# A nanobody against an aminomethyltransferase folate-binding domain protein

The starting design is a 112-residue nanobody that sits against a helix and neighboring strands of its target, an aminomethyltransferase folate-binding domain-containing protein from Alphaproteobacteria. All structures and outcomes here come from prediction, not from measurement.

Target sequence, possibly a single domain: MDFVKRDPPRRFTVGAAGQIELSDCGTVRLDADEQVTFHSVSGGTETAFDVTRKSFGYYASNSLNGTLPRQGLRPALCRNEAHGLLYMLFVEKGKEADYAAYLDAEGMVHLGWLDAINAMRFPAQKP

Starting nanobody: EVQLVESGGGLVQAGGSLRLSCVASGITEGLKVMAWYRQPPGNERDWVATISPRVILYADSVKGRFTVSRDNAKNTLYLQMNSLEPEDTATYYCWDDERRIWGQGTLVTVSS

Predicted complex (target, then binder):
Amino acid sequence: MDFVKRDPPRRFTVGAAGQIELSDCGTVRLDADEQVTFHSVSGGTETAFDVTRKSFGYYASNSLNGTLPRQGLRPALCRNEAHGLLYMLFVEKGKEADYAAYLDAEGMVHLGWLDAINAMRFPAQKP
Amino acid sequence: EVQLVESGGGLVQAGGSLRLSCVASGITEGLKVMAWYRQPPGNERDWVATISPRVILYADSVKGRFTVSRDNAKNTLYLQMNSLEPEDTATYYCWDDERRIWGQGTLVTVSS
Repeated sequence: MDFVKRDPPRRFTVGAAGQIELSDCGTVRLDADEQVTFHSVSGGTETAFDVTRKSFGYYASNSLNGTLPRQGLRPALCRNEAHGLLYMLFVEKGKEADYAAYLDAEGMVHLGWLDAINAMRFPAQKP
Repeated sequence: EVQLVESGGGLVQAGGSLRLSCVASGITEGLKVMAWYRQPPGNERDWVATISPRVILYADSVKGRFTVSRDNAKNTLYLQMNSLEPEDTATYYCWDDERRIWGQGTLVTVSS
């Protein structure tokens, strides 16, 4: 695994009103079967999730209805109504009001919690 | 200055209903993102419900039983609580997300 740090970070703006500044801190390069953990501590509460490189691509996170919720994160699906783009956001337990405020500010709607979607049911292939 | 005052708590039998109110005073722009939290005796404060102009969210434990609503003309947030269970016993707090302020709380006790 390689981390190509950008020092100083590149700053840039995003968001519906262009008022959100981000810092681009670098790039993580993963080989097959390598994993990194993204970790945060806020107010004494820890949250984490893993990204794992595979030969077919990535596990983008831990299991949505198993490990991810146990690590303090709830996966939401939302849509930006101006462009129709879909986003998966991990919402920290107890910060649902902050999440709703973000959706309002960005013109997004909450489509559902991905950990609450029971096994997806697809129509049986016709005989 | 902005203050949140909850009311409507009390003692209720399991299966009963109760309606909580949170009146926001000192607000000139109206309510935006508001939430209800609760703190069971001896436990941490847990999220219950959130309401904004575009979004309504409920904790799984109350979904289908509780309804959050608001009256912008009165700067008042409501929580209608139906089918109450002993596990719903807690002090209920109103939260204004933009202003980062709590109300003083109102006690709800659900007896068997």

Numbering runs sequentially along each chain, with no antibody scheme. The binder's CDR2 lies by target D104 and reaches toward strand residue H110. CDR1 covers target A97 and A101 on the helix, CDR3 faces target D98, and framework D60 forms a salt bridge with target R74. Each round mutates the baseline, the highest-ranking design so far.

## CDR2 and CDR3 along the target helix

Round 1 makes R54I in CDR2. The arginine lies against target D104 and G107 and forms a backbone hydrogen bond to D104. The variant ranks far lower, so the baseline stays. It cannot be placed reliably on the target, which leaves no contacts to interpret, but a branched hydrocarbon may be a poor replacement for a flexible cation beside an aspartate.

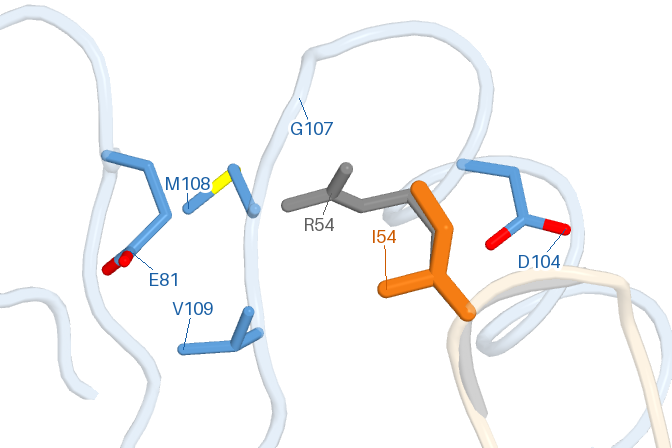
R54I near target D104 and G107, with the old side chain in gray, the new one in orange and target residues in blue. In every panel, a dashed line is a polar contact in that particular model; a bond that most other predictions lack is treated as absent in the text.

Round 2 combines S52R, W95Y and R100Y. In the binder, S52 hydrogen-bonds to target D104, W95 grazes target A97, and R100 forms a salt bridge with target D98. The calculation strongly disfavors the combination, and it is dropped. No dependable pose emerges. Crowding at position 52 and loss of the salt bridge are both plausible causes, but this round cannot separate them.

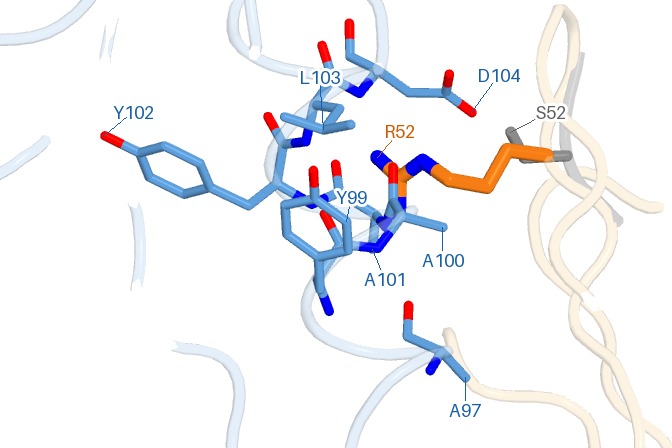
S52R, overlaid on the baseline pose, near target A100, L103 and D104.

Round 3 tries R54Y, again replacing the arginine beside target D104 and G107. By the score, this variant is far inferior, and arginine stays. Its placement is uncertain, though the result suggests that a large side chain with a polar tip is not enough here.

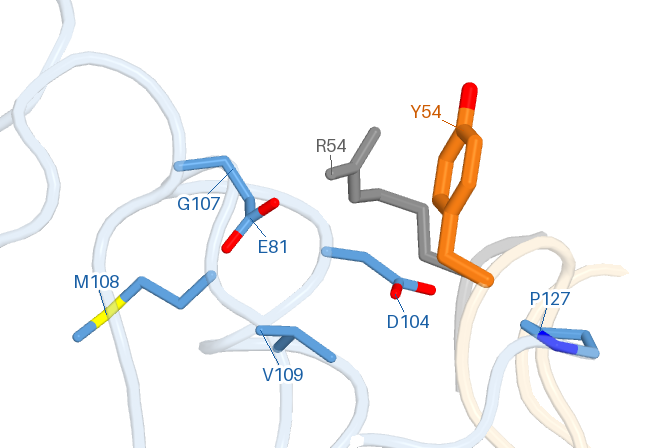
R54Y with target E81, D104, G107 and V109.

Round 4 makes R100I in CDR3, at the arginine paired with target D98. It ranks much lower and is discarded. The model finds no convincing arrangement for the complex. Isoleucine cannot form a salt bridge, so this single mutation suggests that the charge pair helps hold CDR3 in place.

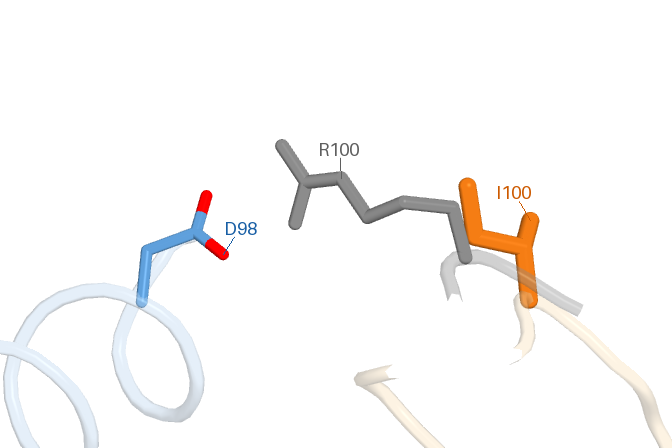
R100I opposite target D98.

Round 5 tests R54E, reversing the charge next to target D104 and G107. The variant is heavily disfavored by the calculation and is not kept. Its pose is also unresolved. Repulsion from D104 could contribute, but the neutral replacements fall too, so losing arginine is the simpler shared explanation.

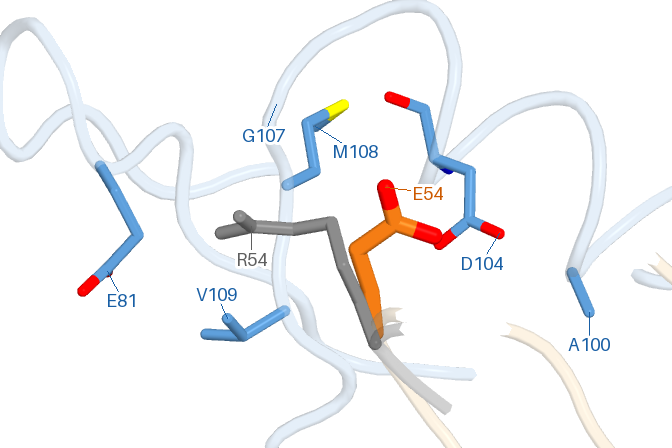
R54E, overlaid on the baseline pose, near target E81, D104 and G107.

## CDR1 and CDR3 around target A97 and D98

Round 6 introduces V33W in CDR1, where valine rests on target A97 and A101. The design ranks lower, and valine remains. Tryptophan keeps A101 and both touches and hydrogen-bonds to target D104, but leaves A97. Elsewhere, binder Y37, T50 and S52 gain contacts with target E96, A100 and D104, respectively. The large ring probably shifts the fit against the helix, and the added contacts do not compensate.

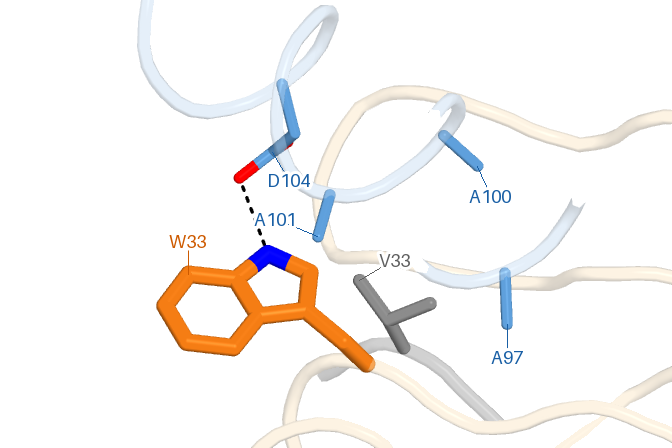
V33W with target A97, A100, A101 and D104.

Round 7 makes D97N in CDR3. The binder's aspartate touches target A97 and D98, bringing like charges close together. The variant is superior by the score and becomes the baseline. Asparagine retains the A97 contact and hydrogen-bonds to D98. The likely reason is that an amide of nearly the same shape removes the repulsion and supplies a hydrogen-bond donor.

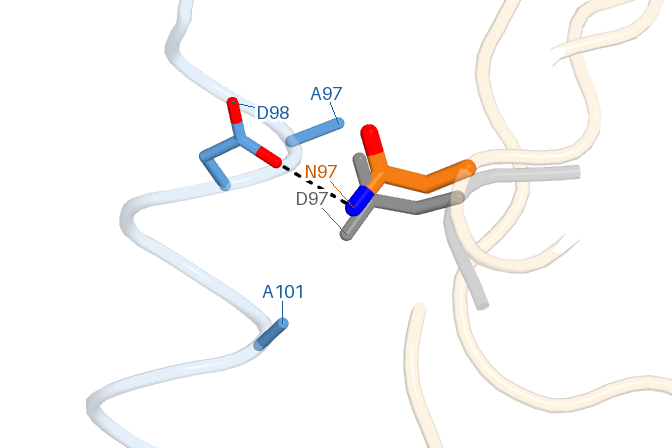
D97N with target A97, D98 and A101.

## The CDR2 loop and its CDR1 neighbors

Round 8 applies R54I to the baseline that now carries N97. Here too, the arginine meets target G107 and D104, with a backbone hydrogen bond to the latter. The variant ranks far lower and is set aside. Isoleucine still touches D104, but the hydrogen bond and the G107 contact disappear. Side-chain identity may therefore matter even for a backbone bond, by influencing how the loop sits.

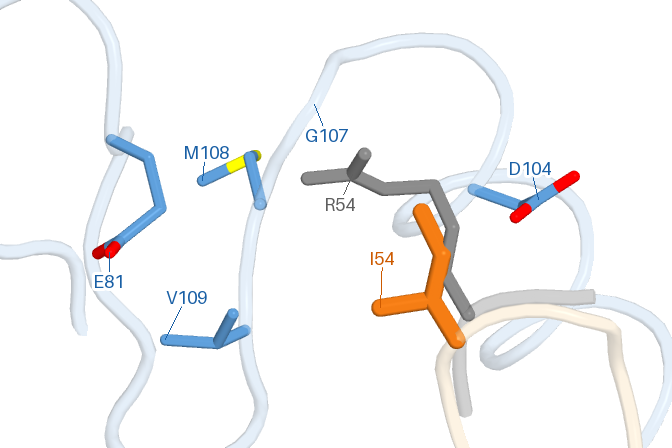
R54I with target D104, G107, M108 and V109.

Round 9 combines V33I, S52T and L57D. Binder V33 covers target A97 and A101, S52 now only brushes target A100 and D104, and L57 lies against target Y99 and H110. The calculation disfavors the set by a wide margin, so none is kept.

I33 retains only A101, while T52 presses against A100 and D104 and hydrogen-bonds to D104. D57 loses Y99 and only skims target H110 and W113. Binder V55 loses target A100, although Y37, E44 and T50 gain contacts. Putting a charge where leucine met aromatic rings is a plausible cost, but it is not isolated.

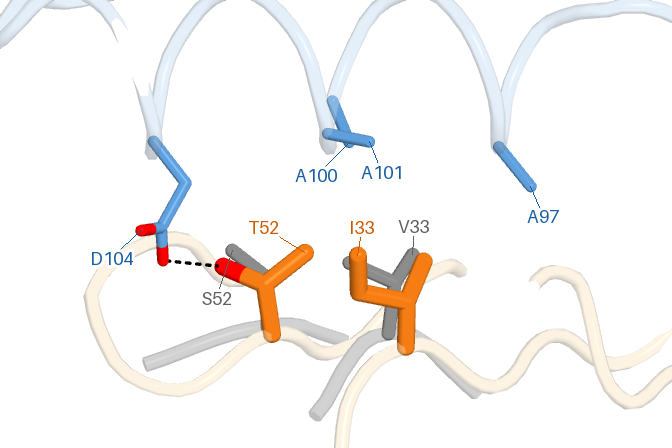
V33I and S52T with target A97, A100, A101 and D104.

Round 10 changes the leucine beside target Y99 and H110 on its own, with L57K. The result is far inferior by the score, and leucine stays. No trustworthy pose is available. Leucine's shape and nonpolar surface probably suit these rings better than a long, charged chain does.

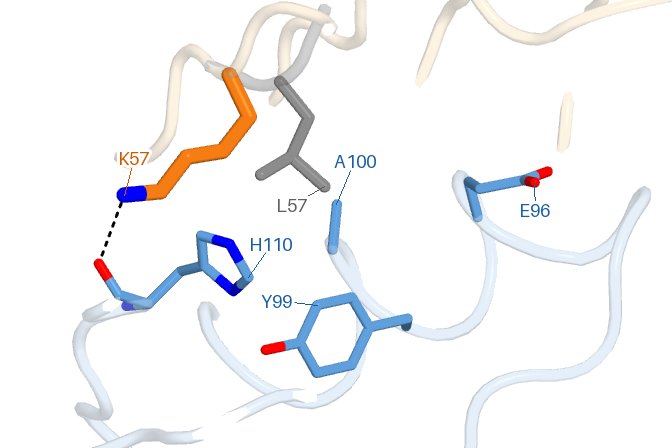
L57K near target E96, Y99, A100 and H110.

Round 11 makes S52K, at the serine lightly touching target A100 and D104. This design ranks much lower and goes no further. The model cannot settle on its placement. Although lysine could in principle pair with D104, the position may have too little room for it.

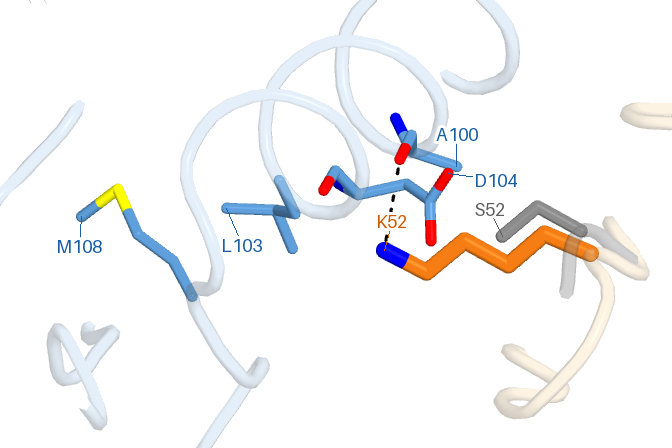
S52K with target A100, L103, D104 and M108.

Round 12 tests A35G in CDR1, removing a methyl group that just reaches target A97. The design ranks about level with the baseline, which is retained. Glycine makes no lasting target contact, and binder Y37 loses its hydrogen bond to the backbone of target G94. Neither interaction appears to contribute much.

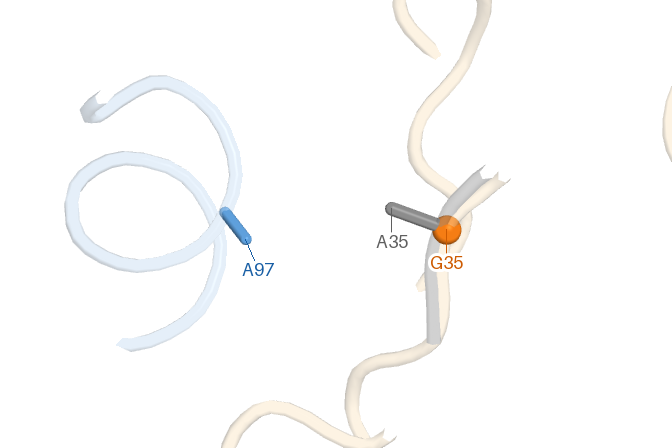
A35G beside target A97.

Round 13 brings together S52Y, V55M and L57N in CDR2. The serine brushes target A100 and D104, the valine contacts target A100 and L103, and the leucine meets target Y99 and H110. The trio is strongly disfavored by the calculation and is dropped. With the pose uncertain, extra bulk at 52 or loss of leucine at 57 are only candidate reasons, and the methionine cannot be judged separately.

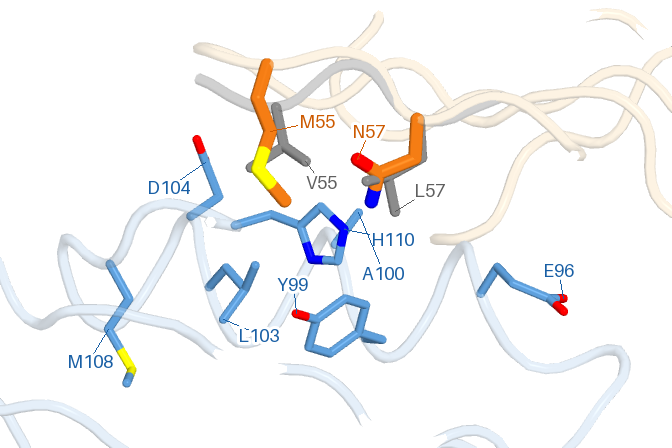
L57N and V55M, overlaid on the baseline pose, near target Y99, A100, L103 and H110.

## From target E96 to the neighboring strand

Round 14 makes T50I in CDR2, where threonine touches target A97. The calculation favors it, and I50 joins N97 in the baseline. Isoleucine contacts both A97 and target E96. Binder W47 gains a hydrogen bond to E96 and S52 settles against target D104, while Y37 loses its bond to target G94. A slightly larger nonpolar side chain probably covers the alanine and the glutamate's carbon chain more fully.

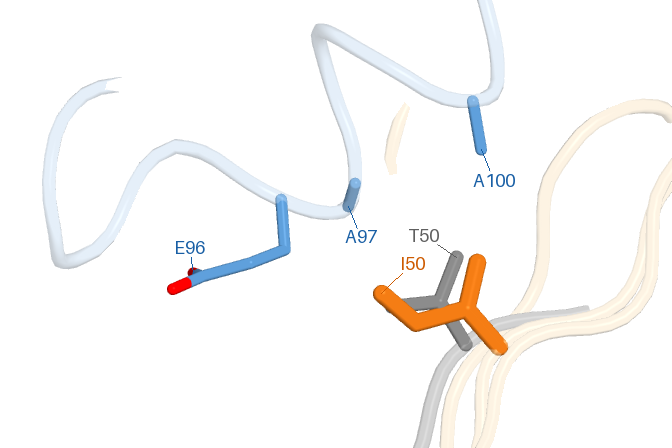
T50I with target E96, A97 and A100.

Round 15 combines E29D, P53M and V55N. Binder E29 has no persistent target contact, P53 rests against target D104, and V55 touches target A100 and L103. The design ranks higher, and all three mutations are carried forward.

D29 still makes no steady contact. M53 touches D104 and adds a backbone hydrogen bond to it, which may reflect the backbone NH that proline lacks. N55 trades the helix for the strand, hydrogen-bonding to the backbone of target M108 and H110 and lying against V109. Binder S52 and R54 lose some packing against D104. The new hydrogen bonds plausibly explain the gain, but no single mutation can be credited.

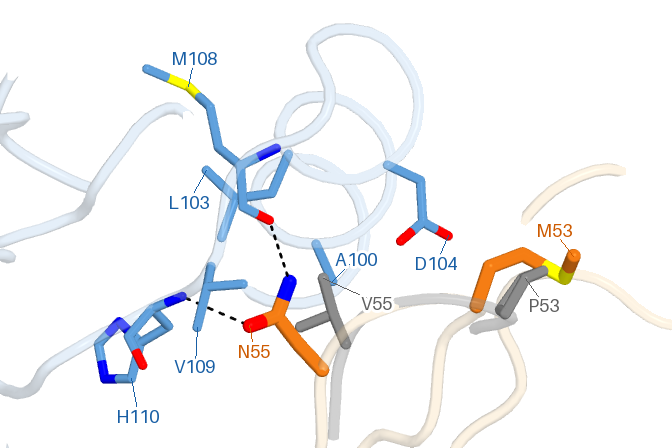
V55N and P53M with target D104, M108, V109 and H110.

Round 16 tries V33T, I50T and M53K. Binder V33 now spans target A97, A100 and A101, I50 contacts target E96 and A97, and M53 touches target D104 and bonds to it through the backbone. The combination is inferior by the score, leaving the baseline unchanged. T33 loses A100, T50 loses E96, and K53 keeps only the backbone bond. Reduced nonpolar coverage of the helix is a likely cause, consistent with round 14 at position 50.

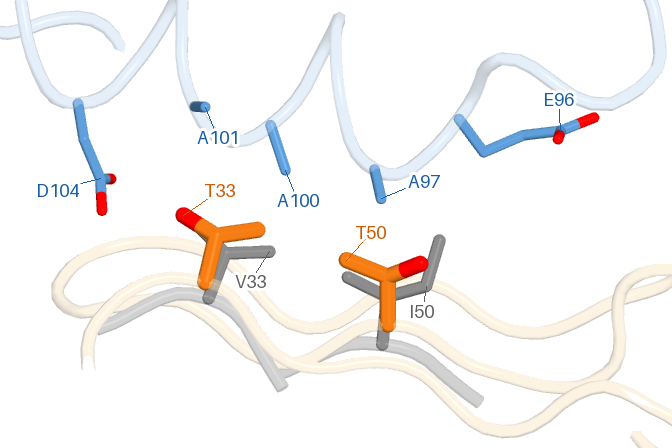
V33T and I50T with target E96, A97, A100 and A101.

Round 17 makes R54N, N55W and L57I. Binder R54 touches target G107 and has its backbone bond to target D104, N55 bonds to the strand's backbone, and L57 meets target Y99 and H110. The variant ranks far lower and is not adopted. N54 hydrogen-bonds to D104 but leaves G107. W55 contacts target Y99, A100, L103 and H110 and bonds to D104, giving up the strand hydrogen bonds, while I57 keeps only H110. Any of these losses might outweigh the tryptophan's broader coverage.

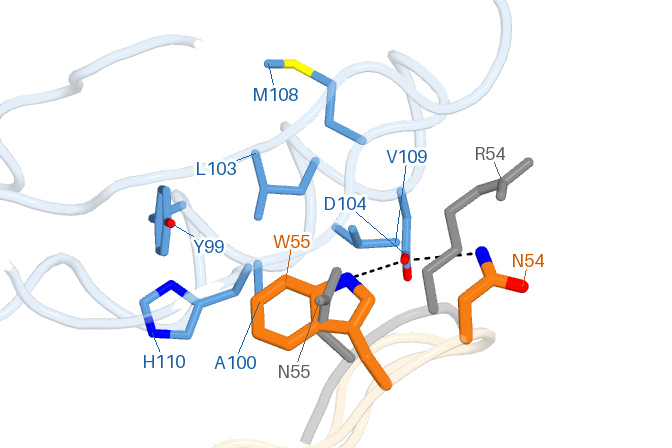
N55W and R54N with target Y99, L103, D104, M108 and H110.

Round 18 applies V33W to the current baseline, where valine covers target A97, A100 and A101. The calculation disfavors it sharply, and valine stays. Tryptophan retains A97 and A100 but loses A101. In CDR3, N97 loses its contact with target A97 and its hydrogen bond to target D98, and R100 loses its salt bridge. As in round 6, the ring seems too large, and here it apparently pushes CDR3 off the helix.

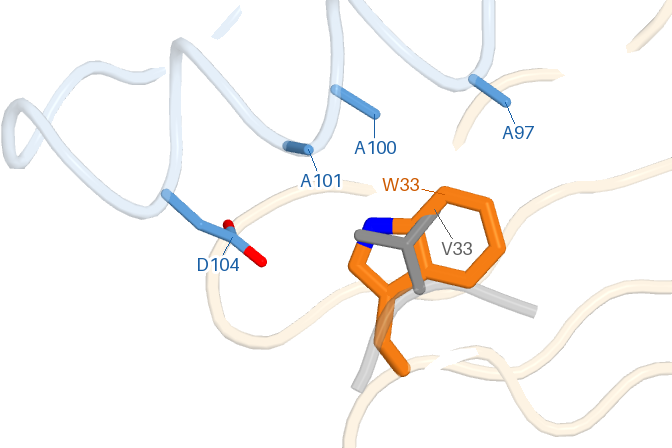
V33W among target A97, A100, A101 and D104.

## What the target wants from a binder

The best design is that of round 15, carrying E29D, T50I, P53M, V55N and D97N. It ranks far higher than the start and has a confidently predicted interface, though real binding is untested.

Final nanobody: EVQLVESGGGLVQAGGSLRLSCVASGITDGLKVMAWYRQPPGNERDWVAIISMRNILYADSVKGRFTVSRDNAKNTLYLQMNSLEPEDTATYYCWDNERRIWGQGTLVTVSS

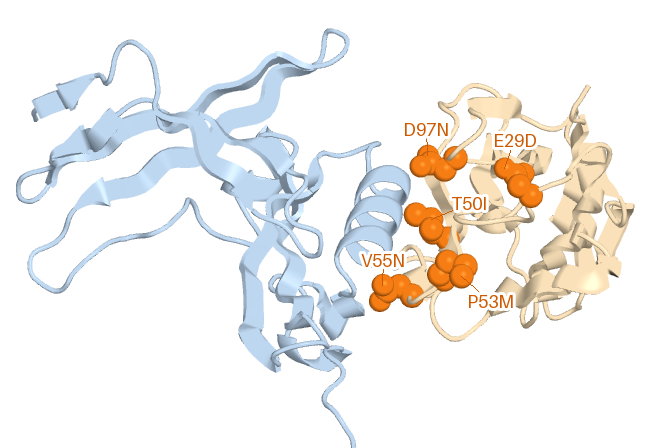
The final complex, with the target in pale blue, the binder in pale orange and side chains that differ from the start as orange spheres.

The predictions favor modest nonpolar side chains over the helix's alanines, with valine at binder position 33 and isoleucine at 50. Opposite target D98, they favor a neutral donor at 97 and arginine at 100. Around target D104, they favor a small serine at 52 and arginine at 54, with leucine at 57 against target Y99 and H110. Methionine at 53 and asparagine at 55 add modelled hydrogen bonds to D104 and the strand, although their support comes from a combined change. Framework W47 and D60 pair with target E96 and R74 but were never mutated.

The calculations argue against an acid beside target D98, bulk at binder positions 33 or 52, charge at 57, and replacing the arginine at 54 or 100. Extra contacts do not reliably raise the rank when they displace existing ones.